# Refining an antibody against a HalOD1 domain

The starting design was an antibody Fv set against a largely helical patch of a HalOD1 output domain-containing protein from Salinigranum. Every structure and every change in binding described here came from computation, and none was measured.

Target: MADSDRHAVDGEPRQYSRDTTSPCSHAIVSAVATHLDCSPLDLEPLYLRVDPDALDALVDRQTGDTRTLSVSFGFAGCTVDADRHRIHVARDADTTLPDH

Starting design: VH: QVQLTESGPGLVAPSQSLSITCTVSGFSLTDYSVHWVRQPPGKGLEWLVVILANGDKRYNSALKSRLSISKDNSKSQVFLKMNSLQTDDTAMYYCARDSTLDYWGQGTTLTVSS VL: DIELTQSPATLSVTPGDSVSLSCRASQSVFEWLHWYQQKSHESPRLLIKYASTLESGIPSRFSGSGSGTDFTLSINSVETEDFGMYFCQQELLGTLTFGGGTKLEIK

The prefixes H: and L: mark the antibody's heavy and light chains, each numbered sequentially, while target residues have no prefix.

The light chain supplied most of the contact. L:L92 lay against H26, V29, S30 and P40, with L:Q27, L:F30 and L:L93 also gathered around H26. L:W32 touched A33 and P40 and hydrogen-bonded to S30. Further along the target, L:E91 and H:S99 hydrogen-bonded to S39, while H:L52, H:R58 and L:L96 surrounded L41.

## The light-chain loops, from S22 to L41

Round 1 tried L:G94S, and computed binding went down sharply. The glycine had only grazed L41, yet with serine the antibody could not be placed reliably. The loop may have needed glycine's small size or backbone freedom.

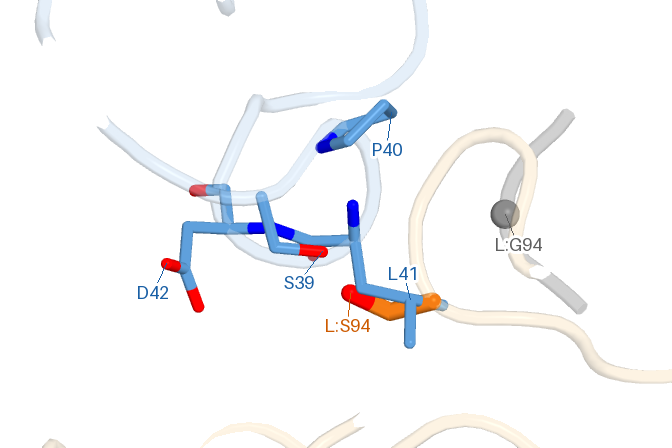
L:G94S overlaid on the earlier pose near S39, P40 and L41, with the old residue gray, the new one orange and the target blue. Throughout, dashed lines are the polar contacts of just the one model drawn; the text follows the consensus of the predictions, so the two can differ.

Round 2 combined H:L52I, L:L92S and L:L96I, which sent computed binding far down. L:I96 still met L41, but H:I52 merely brushed it, and L:S92 kept none of leucine's steady contacts with H26, V29, S30 and P40. L:Q27 also lost its packing against H26, and L:E31 its hydrogen bond to T34. Removing nonpolar bulk at L:92 was a plausible cause, though not an isolated one.

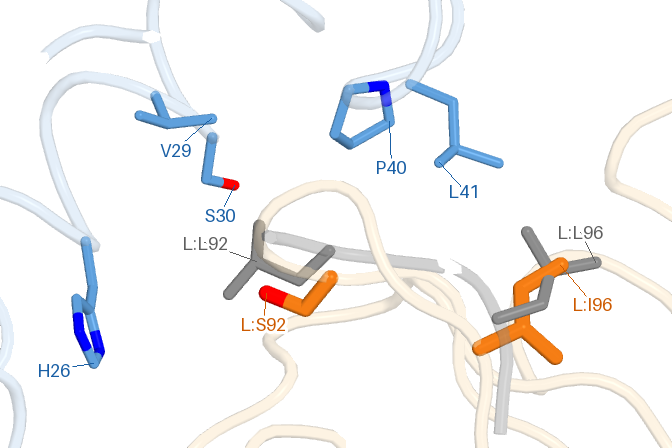
L:L92S and L:L96I beside H26, V29, S30, P40 and L41.

Round 3 combined H:D98N, L:F30L and L:E31G, and computed binding went up. Where phenylalanine had covered S22, H26, A27 and S30, L:L30 touched only S22. L:G31 gave up the hydrogen bond to T34, and H:98 had no steady contact before or after.

The gains appeared elsewhere: L:S28 hydrogen-bonded to S22, L:W32 settled against S30, and H:L52 reached D42. Smaller side chains may have let their neighbors sit better, although no single replacement could be credited. All three were carried forward as the running best.

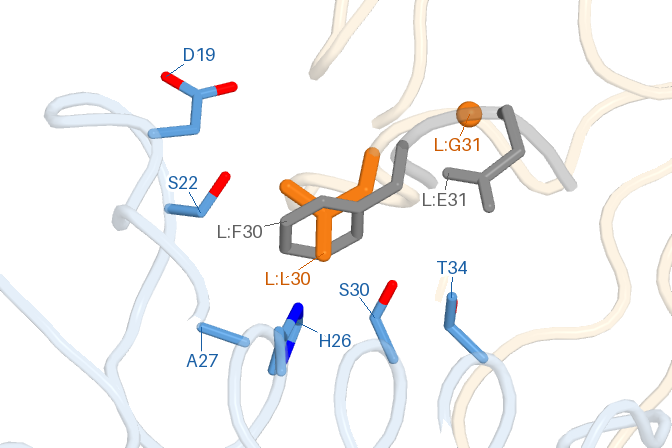
L:F30L and L:E31G near S22, H26, A27, S30 and T34.

## The patch between H26 and P40 and its surroundings

With L:L92R in round 4, computed binding fell steeply. Leucine had bridged H26, V29, S30 and P40, whereas arginine left no dependable pose. A long, charged side chain probably fitted poorly against valine and proline.

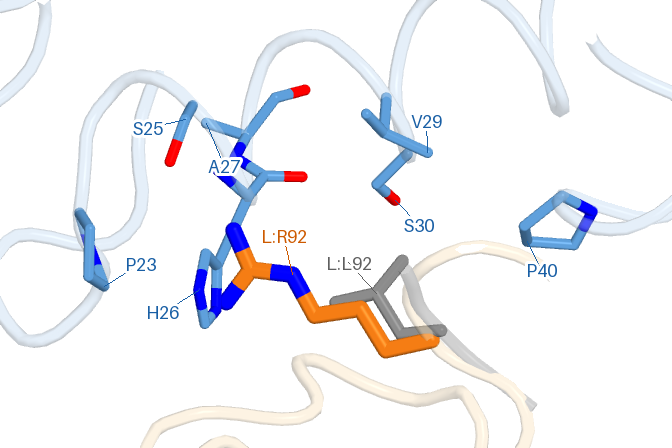
L:L92R overlaid on the earlier pose among H26, V29, S30 and P40.

Round 5 tested L:L92N, and computed binding again went far down. Leucine's contacts gave way to an uncertain placement. Because asparagine is close to leucine in size but polar, the result suggested that this patch called for nonpolar character as well as fit.

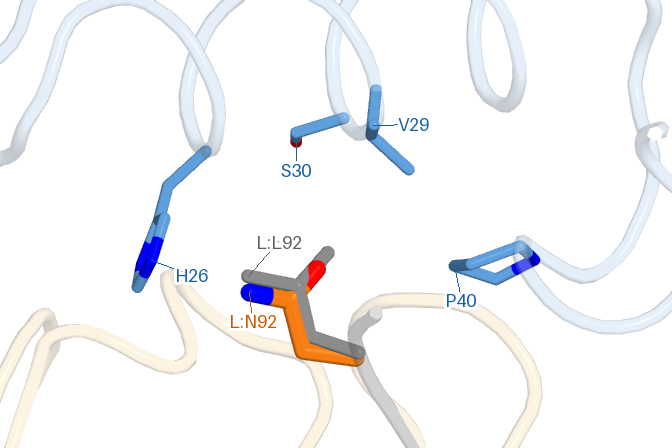
L:L92N superimposed on the earlier pose beside H26, V29, S30 and P40.

H:R58Y, L:L30F and L:L92M came together in round 6, with a large drop in computed binding. In the running best, H:R58 hydrogen-bonded to the backbone of L41 and L43, an arrangement tyrosine would struggle to copy. The other replacements altered the residues facing S22 and the H26 patch, and without a trustworthy pose their effects could not be separated.

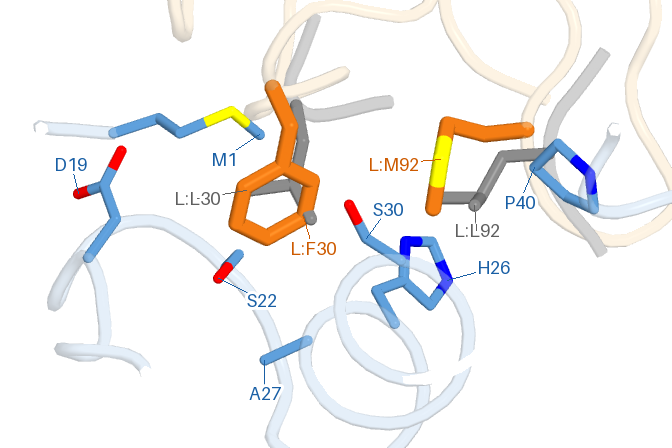
L:L30F and L:L92M with S22, H26, A27, S30 and P40.

Round 7 introduced H:S33R, H:H35L and L:W32L, and computed binding went down heavily. The antibody took a different pose, in which H:R33 formed a salt bridge with D37 where serine had made no steady contact. H:L35 lost histidine's faint touch on L41. L:L32 lay against Y16 instead of tryptophan's partners S30, A33 and P40. Leucine offers neither the broad ring nor the side-chain hydrogen bond of tryptophan, which may have helped unseat the original pose.

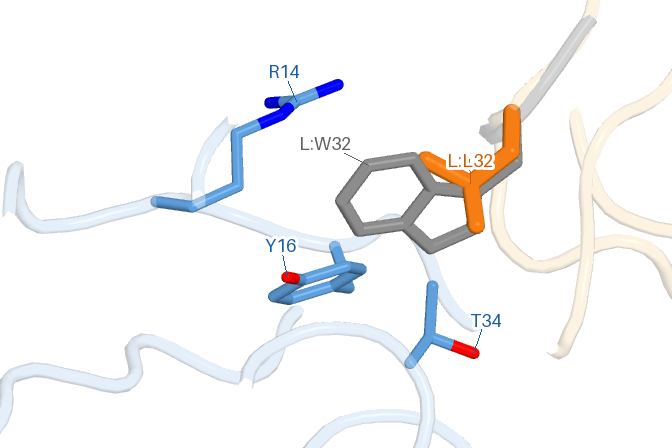
L:W32L near R14, Y16 and T34, with the old binder laid onto the new pose.

In round 8, H:L52Y, L:L92I and L:L96M took computed binding far below the running best. The leucines had touched D42, the H26 patch and L41, respectively, and the variant found no convincing placement. The new side chains were all largely hydrophobic, so shape probably mattered too.

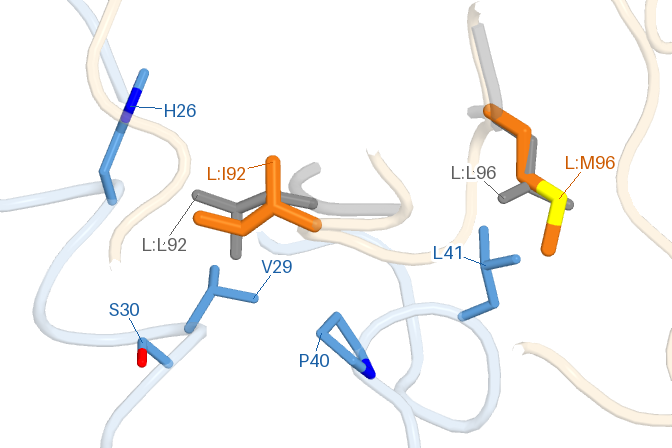
L:L92I and L:L96M overlaid on the earlier pose near H26, V29, P40 and L41.

Round 9 brought H:Y32M, H:H35R and L:L92M, and computed binding went down. L:M92 kept leucine's partners, H:M32 gained contact with M1, and H:R35 exchanged a faint touch on L41 for a salt bridge with D42. The pose shifted, however. H:R58 traded its hydrogen bond with the L43 backbone for one with the D42 backbone, H:S99 lost its bond to S39, and L:Q27 stopped resting against H26. The new contacts apparently did not repay the disturbance.

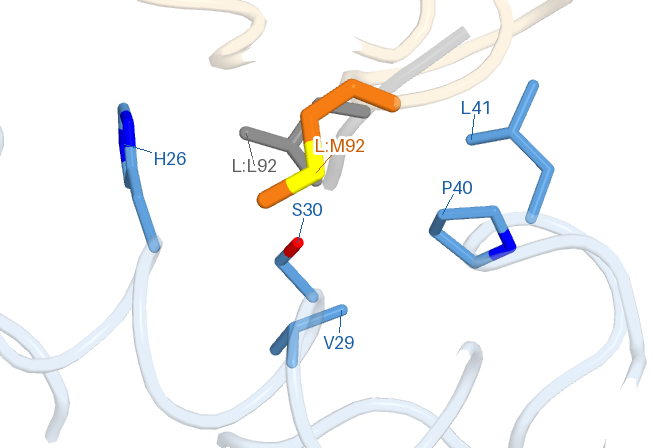
L:L92M against H26, V29, S30, P40 and L41.

## The two flanks, at S22 and S39

Round 10 made the single replacement L:L30R, and computed binding dropped sharply. Leucine had rested on S22, while the arginine variant could not be positioned with confidence. Both leucine and phenylalanine had been accommodated here, so charge or extra length was the likely problem.

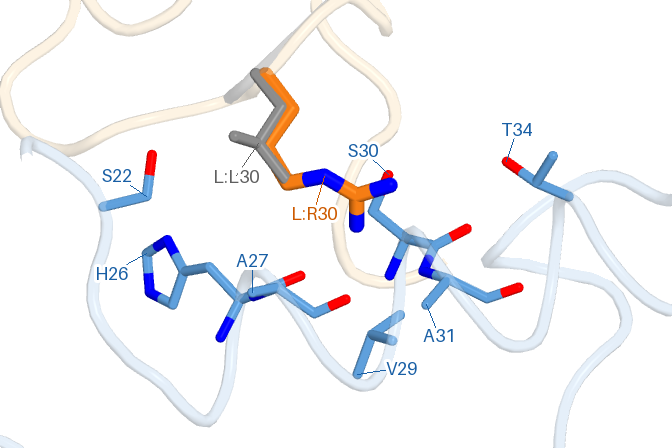
L:L30R overlaid on the earlier pose near S22, H26, A27 and S30.

After H:S99Y in round 11, computed binding was far lower. Serine had hydrogen-bonded to S39, and no reliable pose emerged with tyrosine. Its hydroxyl sits at the end of a large ring, for which there was probably no room.

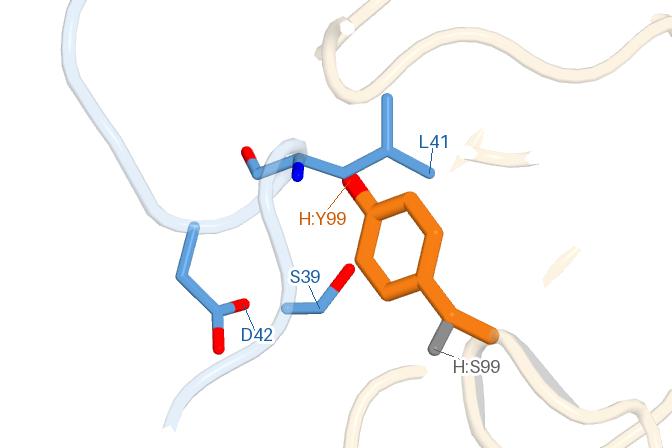
H:S99Y superimposed on the earlier pose beside S39, L41 and D42.

L:E91M, in round 12, drove computed binding a long way down. Glutamate had both hydrogen-bonded to S39 and leaned on P40, but with methionine the placement became uncertain. Methionine has similar reach and lacks the carboxylate, which suggested that the polar tip mattered.

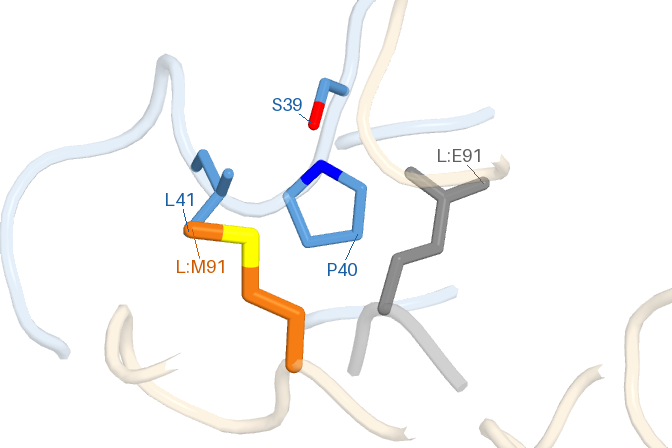
L:E91M beside S39, P40 and L41.

Round 13 joined H:D31N, H:S99I and L:G94L, and computed binding went down steeply. H:D31 had made no steady contact, whereas H:S99 and L:G94 had sat by S39 and L41. Crowding at those small positions would agree with rounds 1 and 11, but there was no dependable pose to confirm it.

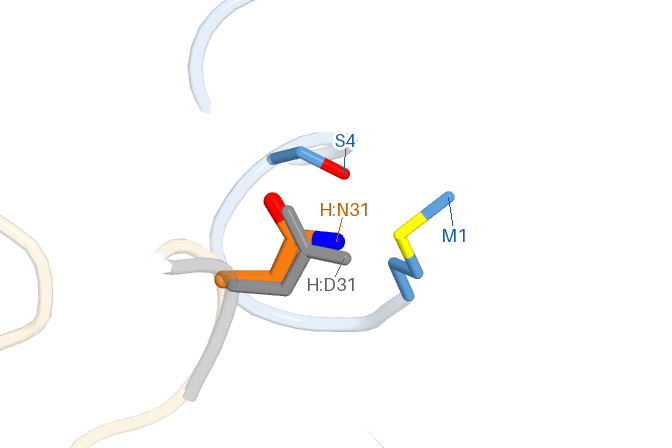
H:D31N overlaid on the earlier pose near M1 and S4.

Round 14 applied L:S28G, L:L92V and L:L93A, at a large cost in computed binding. L:S28 had hydrogen-bonded to S22 and, through its backbone, to H26, while the leucines had both covered H26 and V29. The variant had no well-defined placement. Each replacement shortened or removed a side chain, so together they may have left too little surface against the helix.

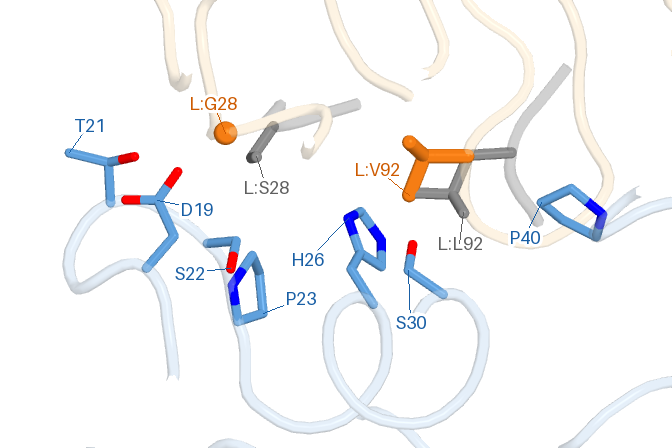
L:S28G and L:L92V with S22, H26, S30 and P40.

Round 15 tried H:S99A, and computed binding went up. Alanine gave up serine's hydrogen bond and only brushed S39 and L41, while H:L52 lost its contact with D42. These contacts did not explain the gain, though a methyl group may have been easier to bury there than a hydroxyl. The replacement joined the running best.

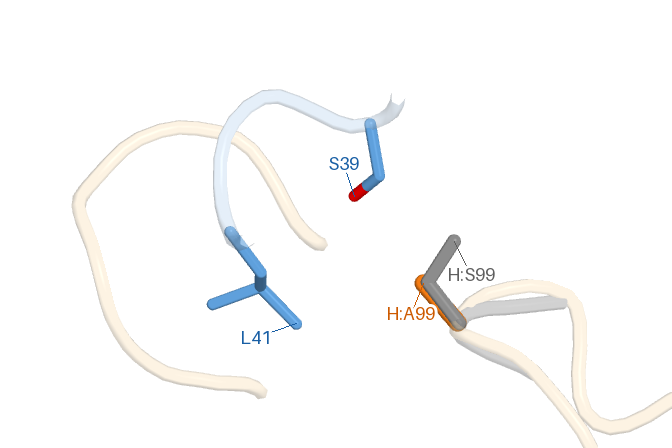
H:S99A beside S39 and L41.

Round 16 combined the reversal H:A99S with L:Y50L and L:L93E, and computed binding went far down. No reliable pose remained. Serine had been tolerated beside S39 earlier, and L:Y50 had made no steady contact. Suspicion therefore fell on the charge introduced where L:L93 had lain against H26, although that replacement was never tested alone.

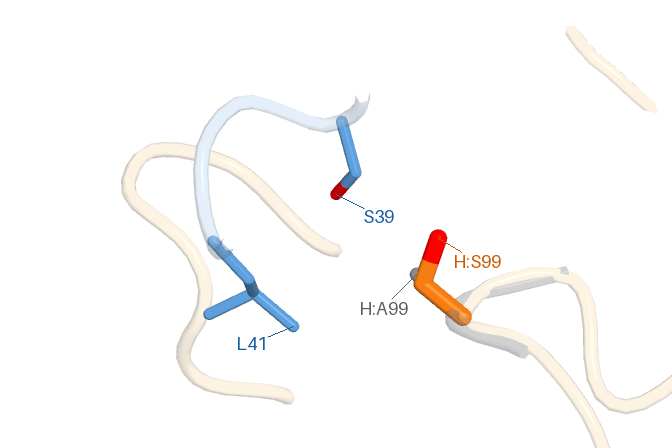
H:A99S overlaid on the earlier pose near S39 and L41.

## The whole interface

The best design overall came from round 15 and carried H:D98N, H:S99A, L:F30L and L:E31G. Its computed binding was far above that of the starting design, and its interface was predicted with confidence.

Final design: VH: QVQLTESGPGLVAPSQSLSITCTVSGFSLTDYSVHWVRQPPGKGLEWLVVILANGDKRYNSALKSRLSISKDNSKSQVFLKMNSLQTDDTAMYYCARNATLDYWGQGTTLTVSS VL: DIELTQSPATLSVTPGDSVSLSCRASQSVLGWLHWYQQKSHESPRLLIKYASTLESGIPSRFSGSGSGTDFTLSINSVETEDFGMYFCQQELLGTLTFGGGTKLEIK

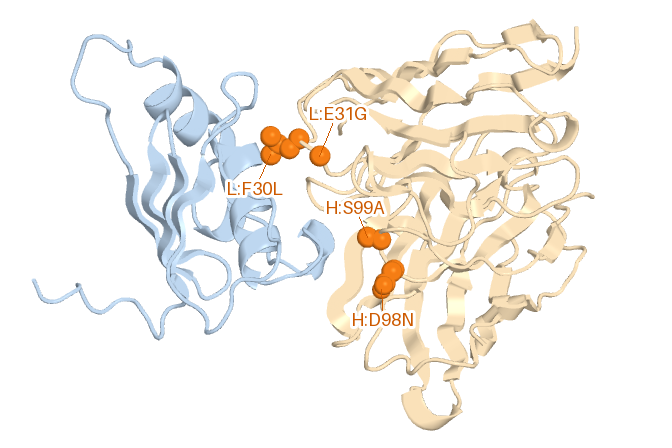
The final complex, with the target pale blue, the binder pale orange and the side chains that differ from the start as orange spheres.

The predictions favored a nonpolar core supplied by the light chain: leucine at L:92 between H26, V29, S30 and P40, tryptophan at L:32 over S30, A33 and P40, and leucines at L:93 and L:96 against H26 and L41. Around it they favored polar partners, with L:S28 bonding to S22 and H26, L:E91 to S39, and H:R58 to the backbone of L41 and L43. L:Q27 on H26 and an uncharged L:L30 on S22 completed the edge. Near S39 and L41 they preferred very small residues, alanine at H:99 and glycine at L:94.

Single replacements gave the clearest guidance on what to avoid: charge or polarity at L:92, arginine at L:30, loss of the carboxylate at L:91, and added bulk at H:99 or L:94. The other preferences rested on contacts and combined replacements. Designs that gained a salt bridge while moving the pose fared worse, so the predictions favored keeping the core in place and using smaller side chains at selected positions around it.